User: The target is a lipocalin family protein from Flavobacteriaceae.

Target sequence: MKKLGVLLITVLLFTSCSSDDDTVADSGLNGTWTLTRVSCFCGFADPPEFDLTQLTFDADTNEIIVLNNGDQVYFRENGTYSYTGNGSRIRLEDGKFYDFEITGDTLSLVFVDEPMIADDEVSYSFVRN

Starting binder: SKRMRQLRLIRLITRYMKRRGIIQVYPDQVEEYIKILYEEFREDGYSEEEVREAMEELFEYMLRRASQ

Folding the sequences together gives this model.
């Protein structure tokens, strides 16, 4: 009776320690990033004002906050988007995937377009704030 | 159909632009490109209005690609 009660308390403590299994990995995405370049077969506003677009990743909530303060929407419309990640790829709720790579203070996001008219990628480059 | 003809022209224009390294387009260039593209594609039987409509649709698509 008393020994079983101690065992249950111990199990509960281990369960609390395993709450770190909420490991949306520290992929390095967390924080705020300012757009520096978009590379694609694209039309741009003139001037493009890339640095008026920022992404904020919250790895605790798996959310991306998108702010476009310029004349053109880059990446996504302003708002908050849920994402999932696996290694070097993120997926948004609409099913679209972005390959990501972090090199020092630079983030690259690459959208792989479906091979229809243009058959090309859209690459977004950011610098960490 | 008219739509299939327009889509074919959009593909031809896209291929032409990519071959020439024209991969980023601003609004004030669109009219100049229409003139260049008409000279390129008129011998294939495309009218200037057909080239204009195709290039304007392509540019609208290109604007949207930056927000993917």
């Amino acid at each position: 009776m008393k020994k079983l009660g101690v065992l249950l308390i111990t199990v509960l403590l281990f369960t609390s320690c395993s709450s770190d299994d909420d490991t949306v990995a520290d992929s390095g995405l967390n924080g705020t990033w300012t757009l520096t370049r978009v590379s694609c077969f694209c039309g741009f506003a003139d001037p493009p004002e890339f640095d008026l677009t920022q992404l904020t990743f919250d790895a605790d909530t798996n959310e991306i906050i998108v702010l476009n303060n310029g004349d053109q929407v880059y990446f996504r419309e302003n708002g908050t988007y849920s994402y999932t990640g696996n290694g070097s790829r993120i997926r948004l709720e609409d099913g679209k995937f972005y390959d990501f790579e972090i090199t020092g203070d630079t983030l690259s996001l690459v959208f792989v377009d479906e091979p229809m008219i243009a058959d090309d990628e859209v690459s977004y480059s950011f610098v960490r704030n | 159909s008219k739509r299939m003809r327009q889509l074919r022209l959009i593909r031809l224009i896209t291929r032409y632009m990519k071959r020439r390294g024209i991969i980023q387009v601003y609004p004030d260039q669109v009219e100049e490109y229409i003139k260049i593209l008409y000279e390129e594609f008129r011998e294939d039987g495309y009218s200037e209005e057909e080239v204009r409509e195709a290039m304007e649709e392509l540019f609208e698509y290109m604007l949207r690609r930056a927000s993917q």

Reply: Every structure and outcome here is a model's prediction, plausible but unverified by measurement.

User: The first step puts leucine in place of binder Ile23, methionine in place of Leu58, isoleucine in place of Met62 and proline in place of Arg65. All the originals contact target Phe41, and Arg65 forms a salt bridge with target Asp113. Is predicted binding enhanced?

Reply: No, greatly diminished, and the model cannot place the binder reliably. Proline may disrupt the third helix, but no swap is tested alone.

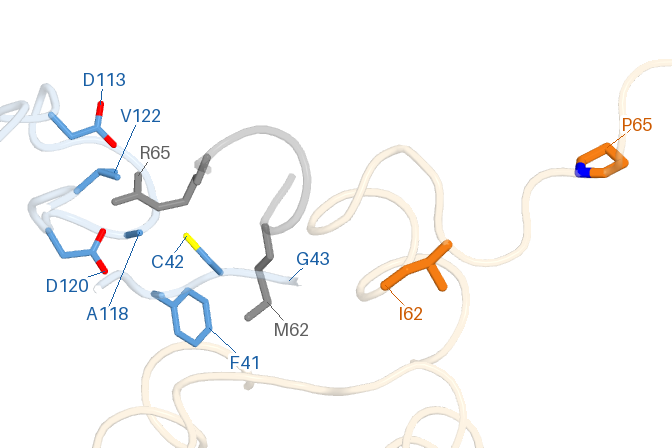
Pro65 and Ile62, overlaid on the earlier pose near target Phe41, Cys42 and Asp120, with old side chains gray, new ones orange and target residues blue. Each close-up shows one of several predicted models, with close polar atoms joined by dashes; the text follows the consensus of the predictions, so the two can differ.

User: What about lysine in place of Leu63, which rests against target Gly43 and Phe44? Better or worse?

Reply: Better; predicted binding improves, making this the baseline. Lys63 still meets Gly43, and its backbone hydrogen-bonds to target Gln72. Binder Arg65 also settles against target Phe41, so a small shift of the helix may contribute.

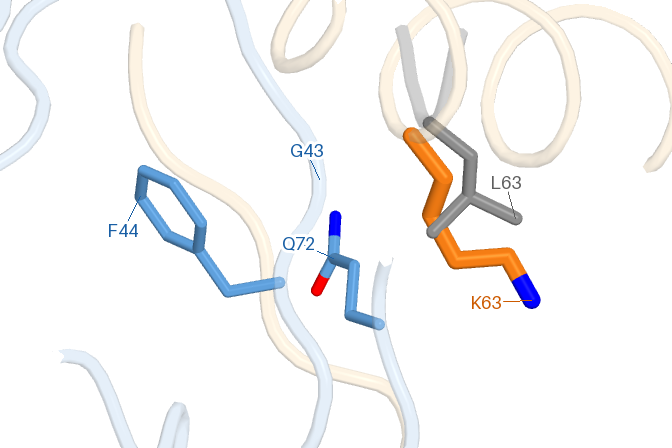
Lysine replacing Leu63, beside target Gly43, Phe44 and Gln72.

User: Arg19, in the first helix, has no lasting contact with the target. Should I expect alanine there to change binding?

Reply: It should leave it intact. Alanine makes no lasting contact either, and the baseline stays.

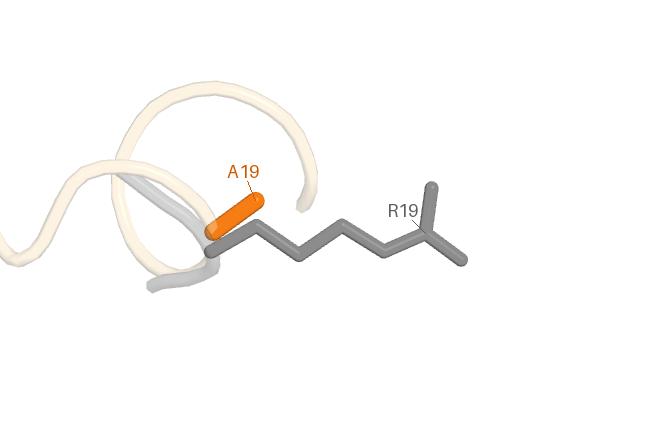
Alanine replacing Arg19, with no target residue near enough to show.

User: Tyr26, on the binder's strand, lies against target Phe44 and Pro48. Does glycine in its place make a weaker or stronger partner?

Reply: Much weaker, the model predicts. Gly26 only grazes Phe44, and binder Pro27, Lys63 and Arg65 lose contacts too. Removing the ring probably costs nonpolar packing and loosens the strand.

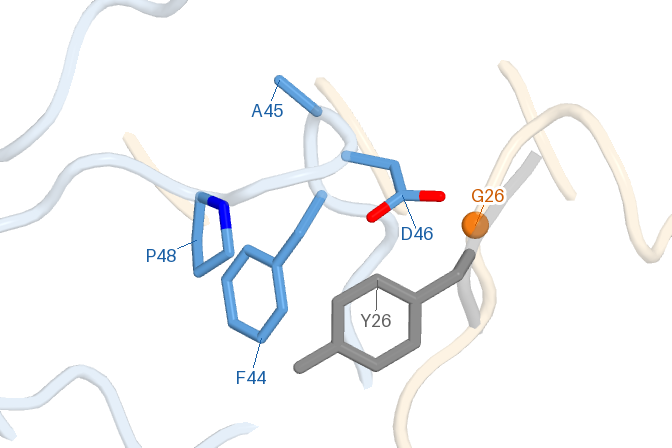
Glycine replacing Tyr26, near target Phe44 and Pro48.

User: Next come valine in place of Ile23, arginine in place of Tyr61, glutamate in place of Arg65 and serine in place of Gln68. Tyr61 now lies clear of the target, Ile23 and Arg65 meet its Phe41, and Gln68 reaches its Phe75, Phe111 and Val122. Is predicted binding enhanced?

Reply: No, diminished. Val23 keeps its contacts, but Glu65 loses the hydrogen bonds to the target backbone at Phe41 and Asp120, and Ser68 lets go of Phe75 and Val122. Either loss could matter.

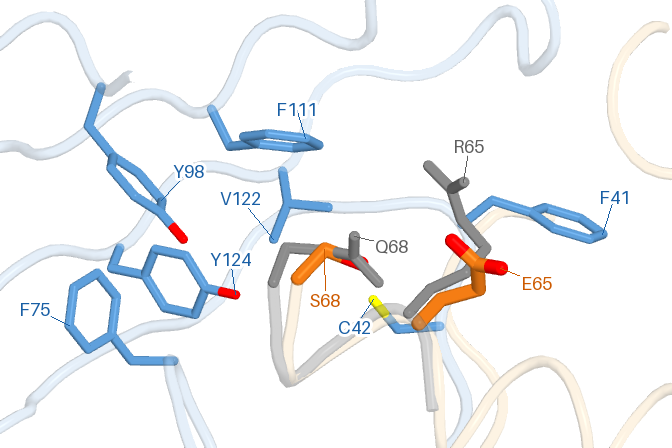
Ser68 and Glu65 replacing Gln68 and Arg65, near target Phe41, Phe111 and Tyr124.

User: Suppose I order valine in place of Thr14, threonine in place of Ile23, glutamate in place of Pro27 and alanine in place of Leu37. Thr14 and Ile23 touch target Phe41, Pro27 touches target Ala45 and Asp46, and Leu37 is outside the interface. Better or worse?

Reply: Far better in the prediction, and all these swaps enter the baseline. Val14 contacts Phe41, while Thr23 gives up that contact but keeps a backbone bond to target Cys42. Glu27 gains a backbone hydrogen bond to target Phe44, perhaps because it has the amide hydrogen that proline lacks. That could extend the strand pairing, though the credit belongs to the group.

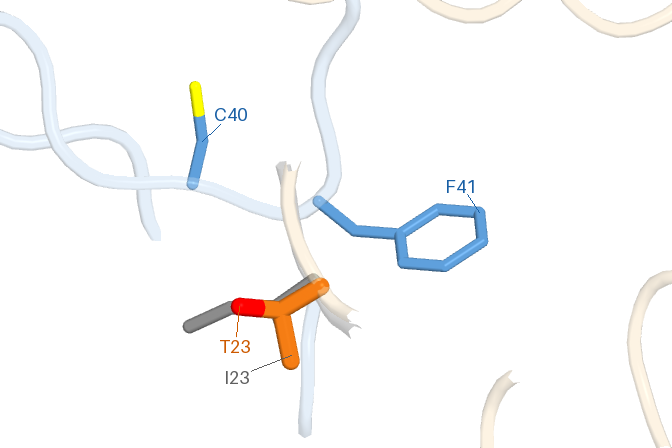
Threonine replacing Ile23, beside target Cys40 and Phe41.

User: Met62, in the third helix, fits against target Phe41 and Cys42, with a backbone bond to Gly43. Would tryptophan in its place change binding?

Reply: The model expects a large change for the worse. Trp62 keeps those contacts, but binder Met17 loses Phe41. The bulky ring may crowd a space that suits flexible methionine.

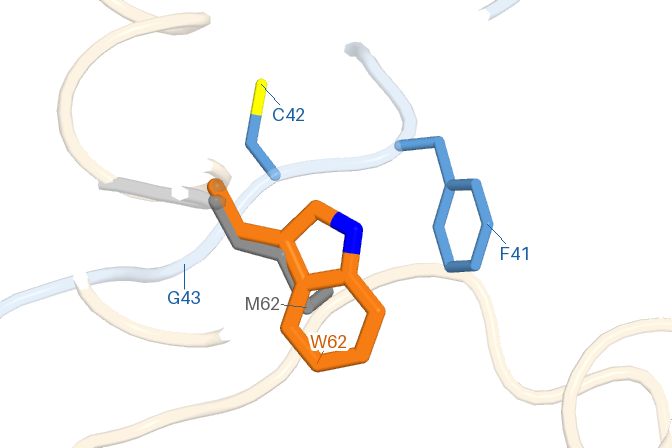
Tryptophan replacing Met62, against target Phe41, Cys42 and Gly43.

User: Take arginine in place of Gln24, glutamate in place of Asp28, tyrosine in place of Phe59 and methionine in place of Arg65. On the target, Gln24 and Arg65 hydrogen-bond to the backbone at Val38 and Phe41 respectively, Asp28 neighbors Asp46, and Phe59 touches Gly43. Weaker or stronger?

Reply: Much weaker, by prediction. Tyr59 adds a hydrogen bond to target Phe44, but the bonds from positions 24 and 65 vanish, and Glu28 still sets negative charge beside Asp46. The lost bonds are plausible causes.

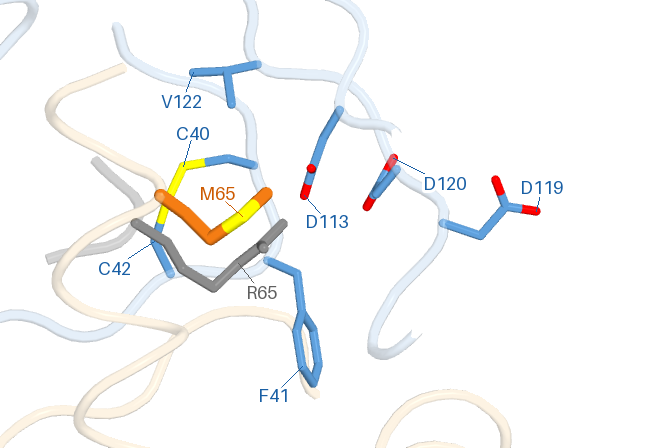
Methionine replacing Arg65, near target Phe41, Asp113 and Asp120.

User: Ala66 nestles against target Tyr74, its backbone bonded to Phe75 and Tyr124. Does serine in its place enhance predicted binding?

Reply: No, it diminishes it, although Ser66 keeps those contacts and adds hydrogen bonds to target Gln72 and Val73. Burying a hydroxyl may cost more than those bonds repay.

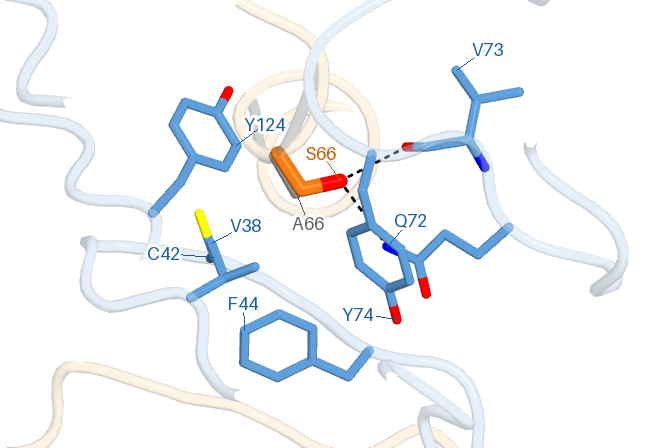
Serine replacing Ala66, near target Gln72, Val73 and Tyr74.

User: How about arginine in place of both Lys18 and Gln24, isoleucine in place of Lys63 and alanine in place of Arg65? Lys18 and Arg65 meet target Phe41, Gln24 its Val38 and Phe44, and Lys63 its Gly43. Better or worse?

Reply: Predicted binding drops sharply. Arg18 adds target Asp119, Arg24 keeps glutamine's contacts and Ile63 adds Phe44, but Ala65 loses the hydrogen bond to Phe41. That again suggests Arg65 matters, without isolating it.

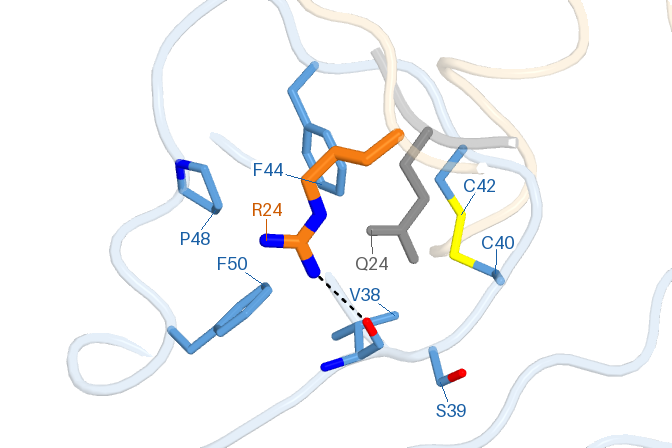
Arginine replacing Gln24, near target Val38 and Phe44.

User: Ser67, in the binder's tail, touches target Val73. Should methionine in its place change binding?

Reply: The prediction leaves it intact. Met67 also reaches target Arg76 and Glu77, but these polar loop residues probably offer a greasy side chain little. Serine stays.

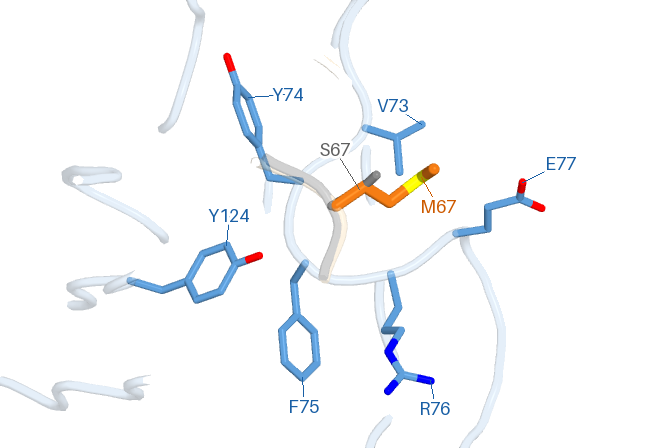
Methionine replacing Ser67, near target Val73, Arg76 and Glu77.

User: Asp28, in the second helix, sits against target Asp46. Is the binder weaker or stronger with serine in its place?

Reply: Stronger, the model indicates, and this becomes the baseline. Ser28 hydrogen-bonds to Asp46, so a neutral donor likely turns repulsion between like charges into attraction.

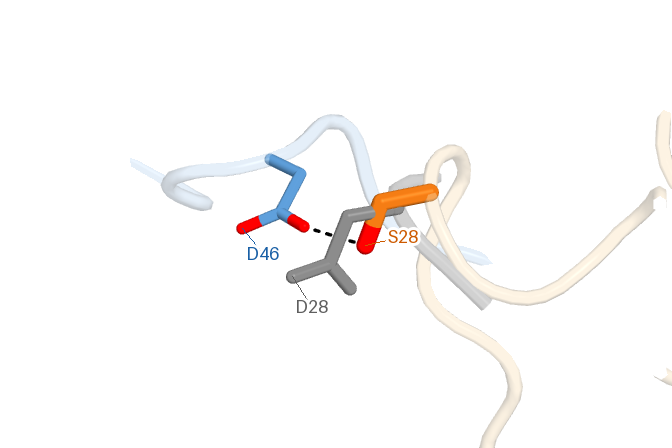
Serine replacing Asp28, beside target Asp46.

User: Tyr26 now contacts target Phe44, Asp46 and Pro48. Is predicted binding enhanced by phenylalanine in its place?

Reply: No, essentially unaltered, with the same contacts. Given the glycine result, the ring seems important and the hydroxyl dispensable. Tyrosine stays.

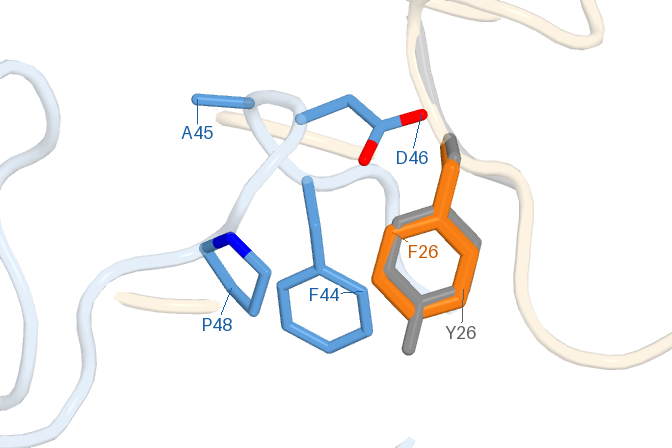
Phenylalanine replacing Tyr26, against target Phe44, Asp46 and Pro48.

User: And glutamine in place of Met62, at target Phe41, Cys42 and Gly43? Better or worse?

Reply: Far worse in the model. Gln62 hydrogen-bonds to target Asp120 but loses Gly43. The strand pairing slips too: binder Thr23 and Val25 release target Cys42, and Thr23 pairs with Cys40 instead. Together with tryptophan's result, this suggests the site wants something both slender and nonpolar.

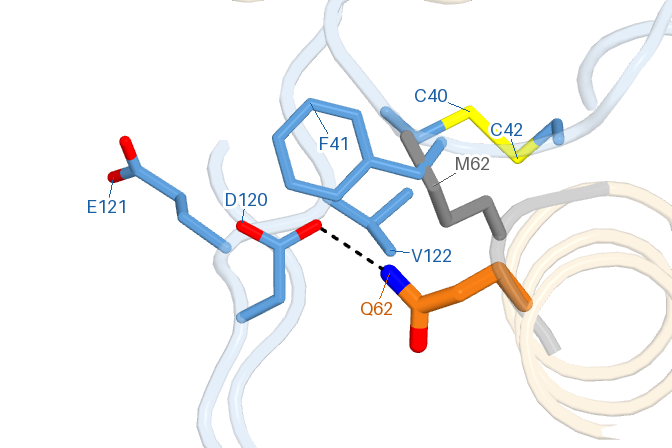
Glutamine replacing Met62, with the old binder overlaid on the new pose, near target Phe41, Cys42 and Asp120.

User: Thr23 bonds to target Cys42 through its backbone. Would restoring isoleucine change binding?

Reply: It is expected to stay intact. The backbone bond persists, and binder Lys63 regains its bond to target Gln72. Threonine stays, though it probably did not drive the earlier gain.

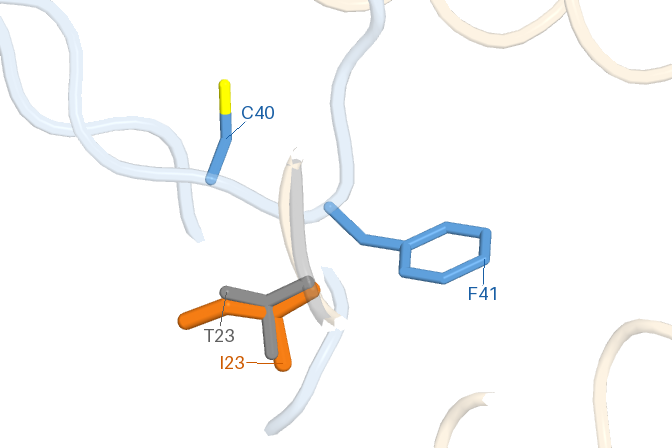
Isoleucine replacing Thr23, beside target Cys40 and Phe41.

User: Consider phenylalanine in place of Gln24, isoleucine in place of Met62, glutamate in place of Arg65 and tryptophan in place of Ser67. Gln24 bonds to target Val38, Met62 and Arg65 meet its Phe41, and Ser67 its Val73 and Tyr74. Weaker or stronger?

Reply: Much weaker, as modelled. Phe24 reaches target Pro48 and Phe50, and Ile62 holds methionine's contacts, but hydrogen bonds disappear from binder positions 24, 28, 65 and 68. The added packing apparently cannot compensate.

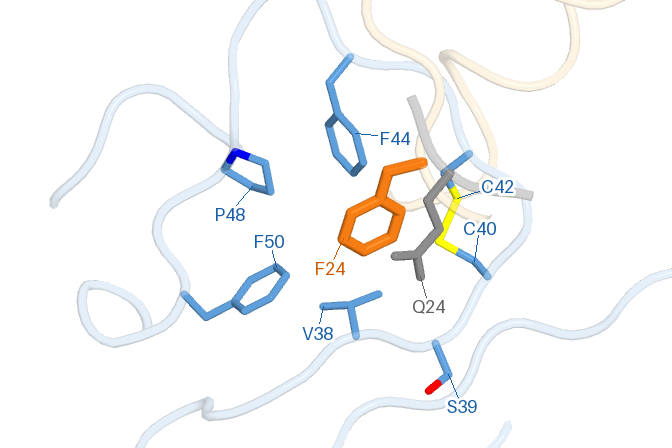
Phenylalanine replacing Gln24, near target Phe44, Pro48 and Phe50.

User: Now methionine in place of Tyr26, valine in place of Glu27, lysine in place of Met62 and asparagine in place of Ser67. The first two originals engage target Phe44, Met62 its Phe41, and Ser67 its Val73. Is predicted binding enhanced?

Reply: No, severely diminished, with no dependable placement on the target. A charge at nonpolar position 62 and the missing ring at 26 are both suspects.

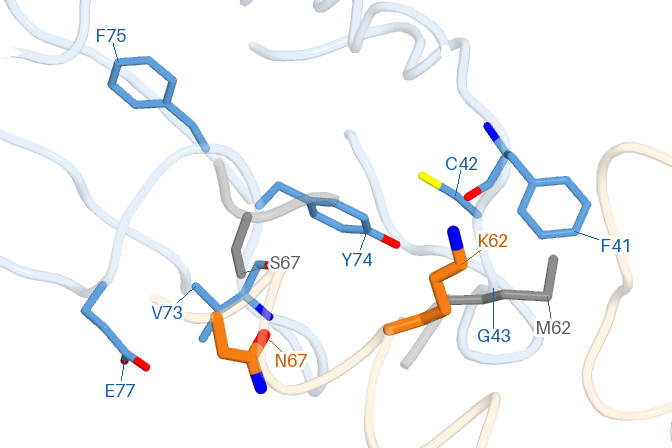
Lys62 and Asn67, overlaid on the earlier pose near target Phe41, Cys42 and Val73.

User: Ser28 hydrogen-bonds to target Asp46. Is asparagine in its place better or worse?

Reply: Neither; predicted binding is about the same. Asn28 also bonds to Asp46, supporting the idea that a small neutral donor suffices. Serine stays.

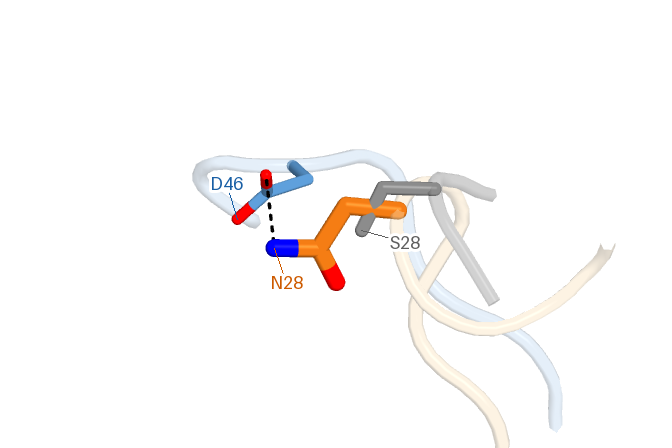
Asparagine replacing Ser28, beside target Asp46.

User: What of lysine in place of both Glu27 and Glu49, and proline in place of both Lys35 and Ala66? Glu27 pairs with target Phe44, Ala66 meets its Tyr74, Phe75 and Tyr124, and the others lie outside the interface. Should binding change?

Reply: Yes, for the worse, the model predicts. Lys27 keeps its backbone bond and Pro66 adds target Cys42 and Phe44, but binder Arg65 loses packing against target Phe41 and Gln68 its bond to target Phe75. Contacts are gained elsewhere too, so the cause is unclear; prolines may strain the helices.

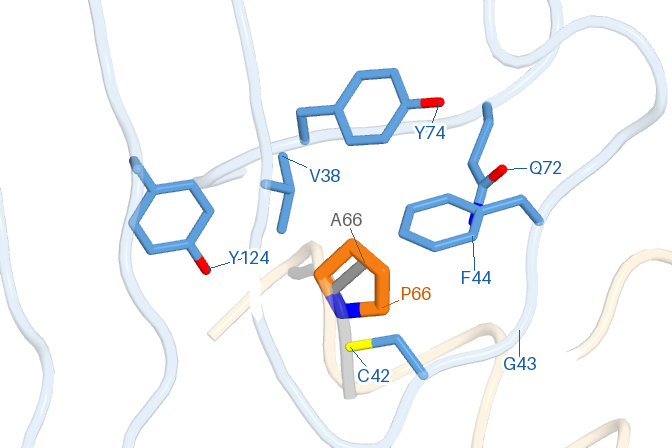
Proline replacing Ala66, near target Cys42, Phe44 and Tyr74.

User: Which design comes out best, and what does this target want?

Reply: The best carries Val14, Thr23, Glu27, Ser28, Ala37 and Lys63, and is predicted to bind far better than the starting binder.

Final sequence: SKRMRQLRLIRLIVRYMKRRGITQVYESQVEEYIKIAYEEFREDGYSEEEVREAMEELFEYMKRRASQ

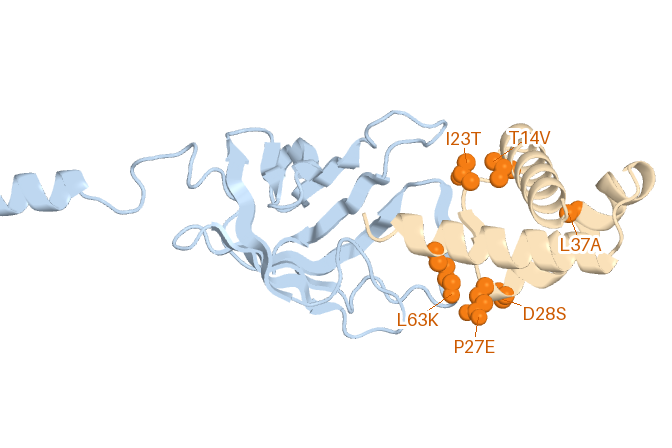
The final complex, target pale blue and binder pale orange, with changed side chains as orange spheres.

The predictions favor backbone pairing of binder positions 23, 25 and 27 with target Cys42 and Phe44, while binder Val14, Met17, Lys18 and Met62 surround target Phe41. They favor an aromatic ring at binder position 26, a neutral hydrogen-bond donor at 28, slender nonpolar methionine at 62, lysine over leucine at 63 and alanine at 66. Gln24, Arg65 and Gln68 look worth keeping, though they change only alongside other swaps. Positions 19, 23 and 67 tolerate the single swaps tried.

The predictions disfavor negative charge beside target Asp46, glycine at binder position 26, bulk or polarity at 62, a hydroxyl at 66 and, less certainly, proline within the helices.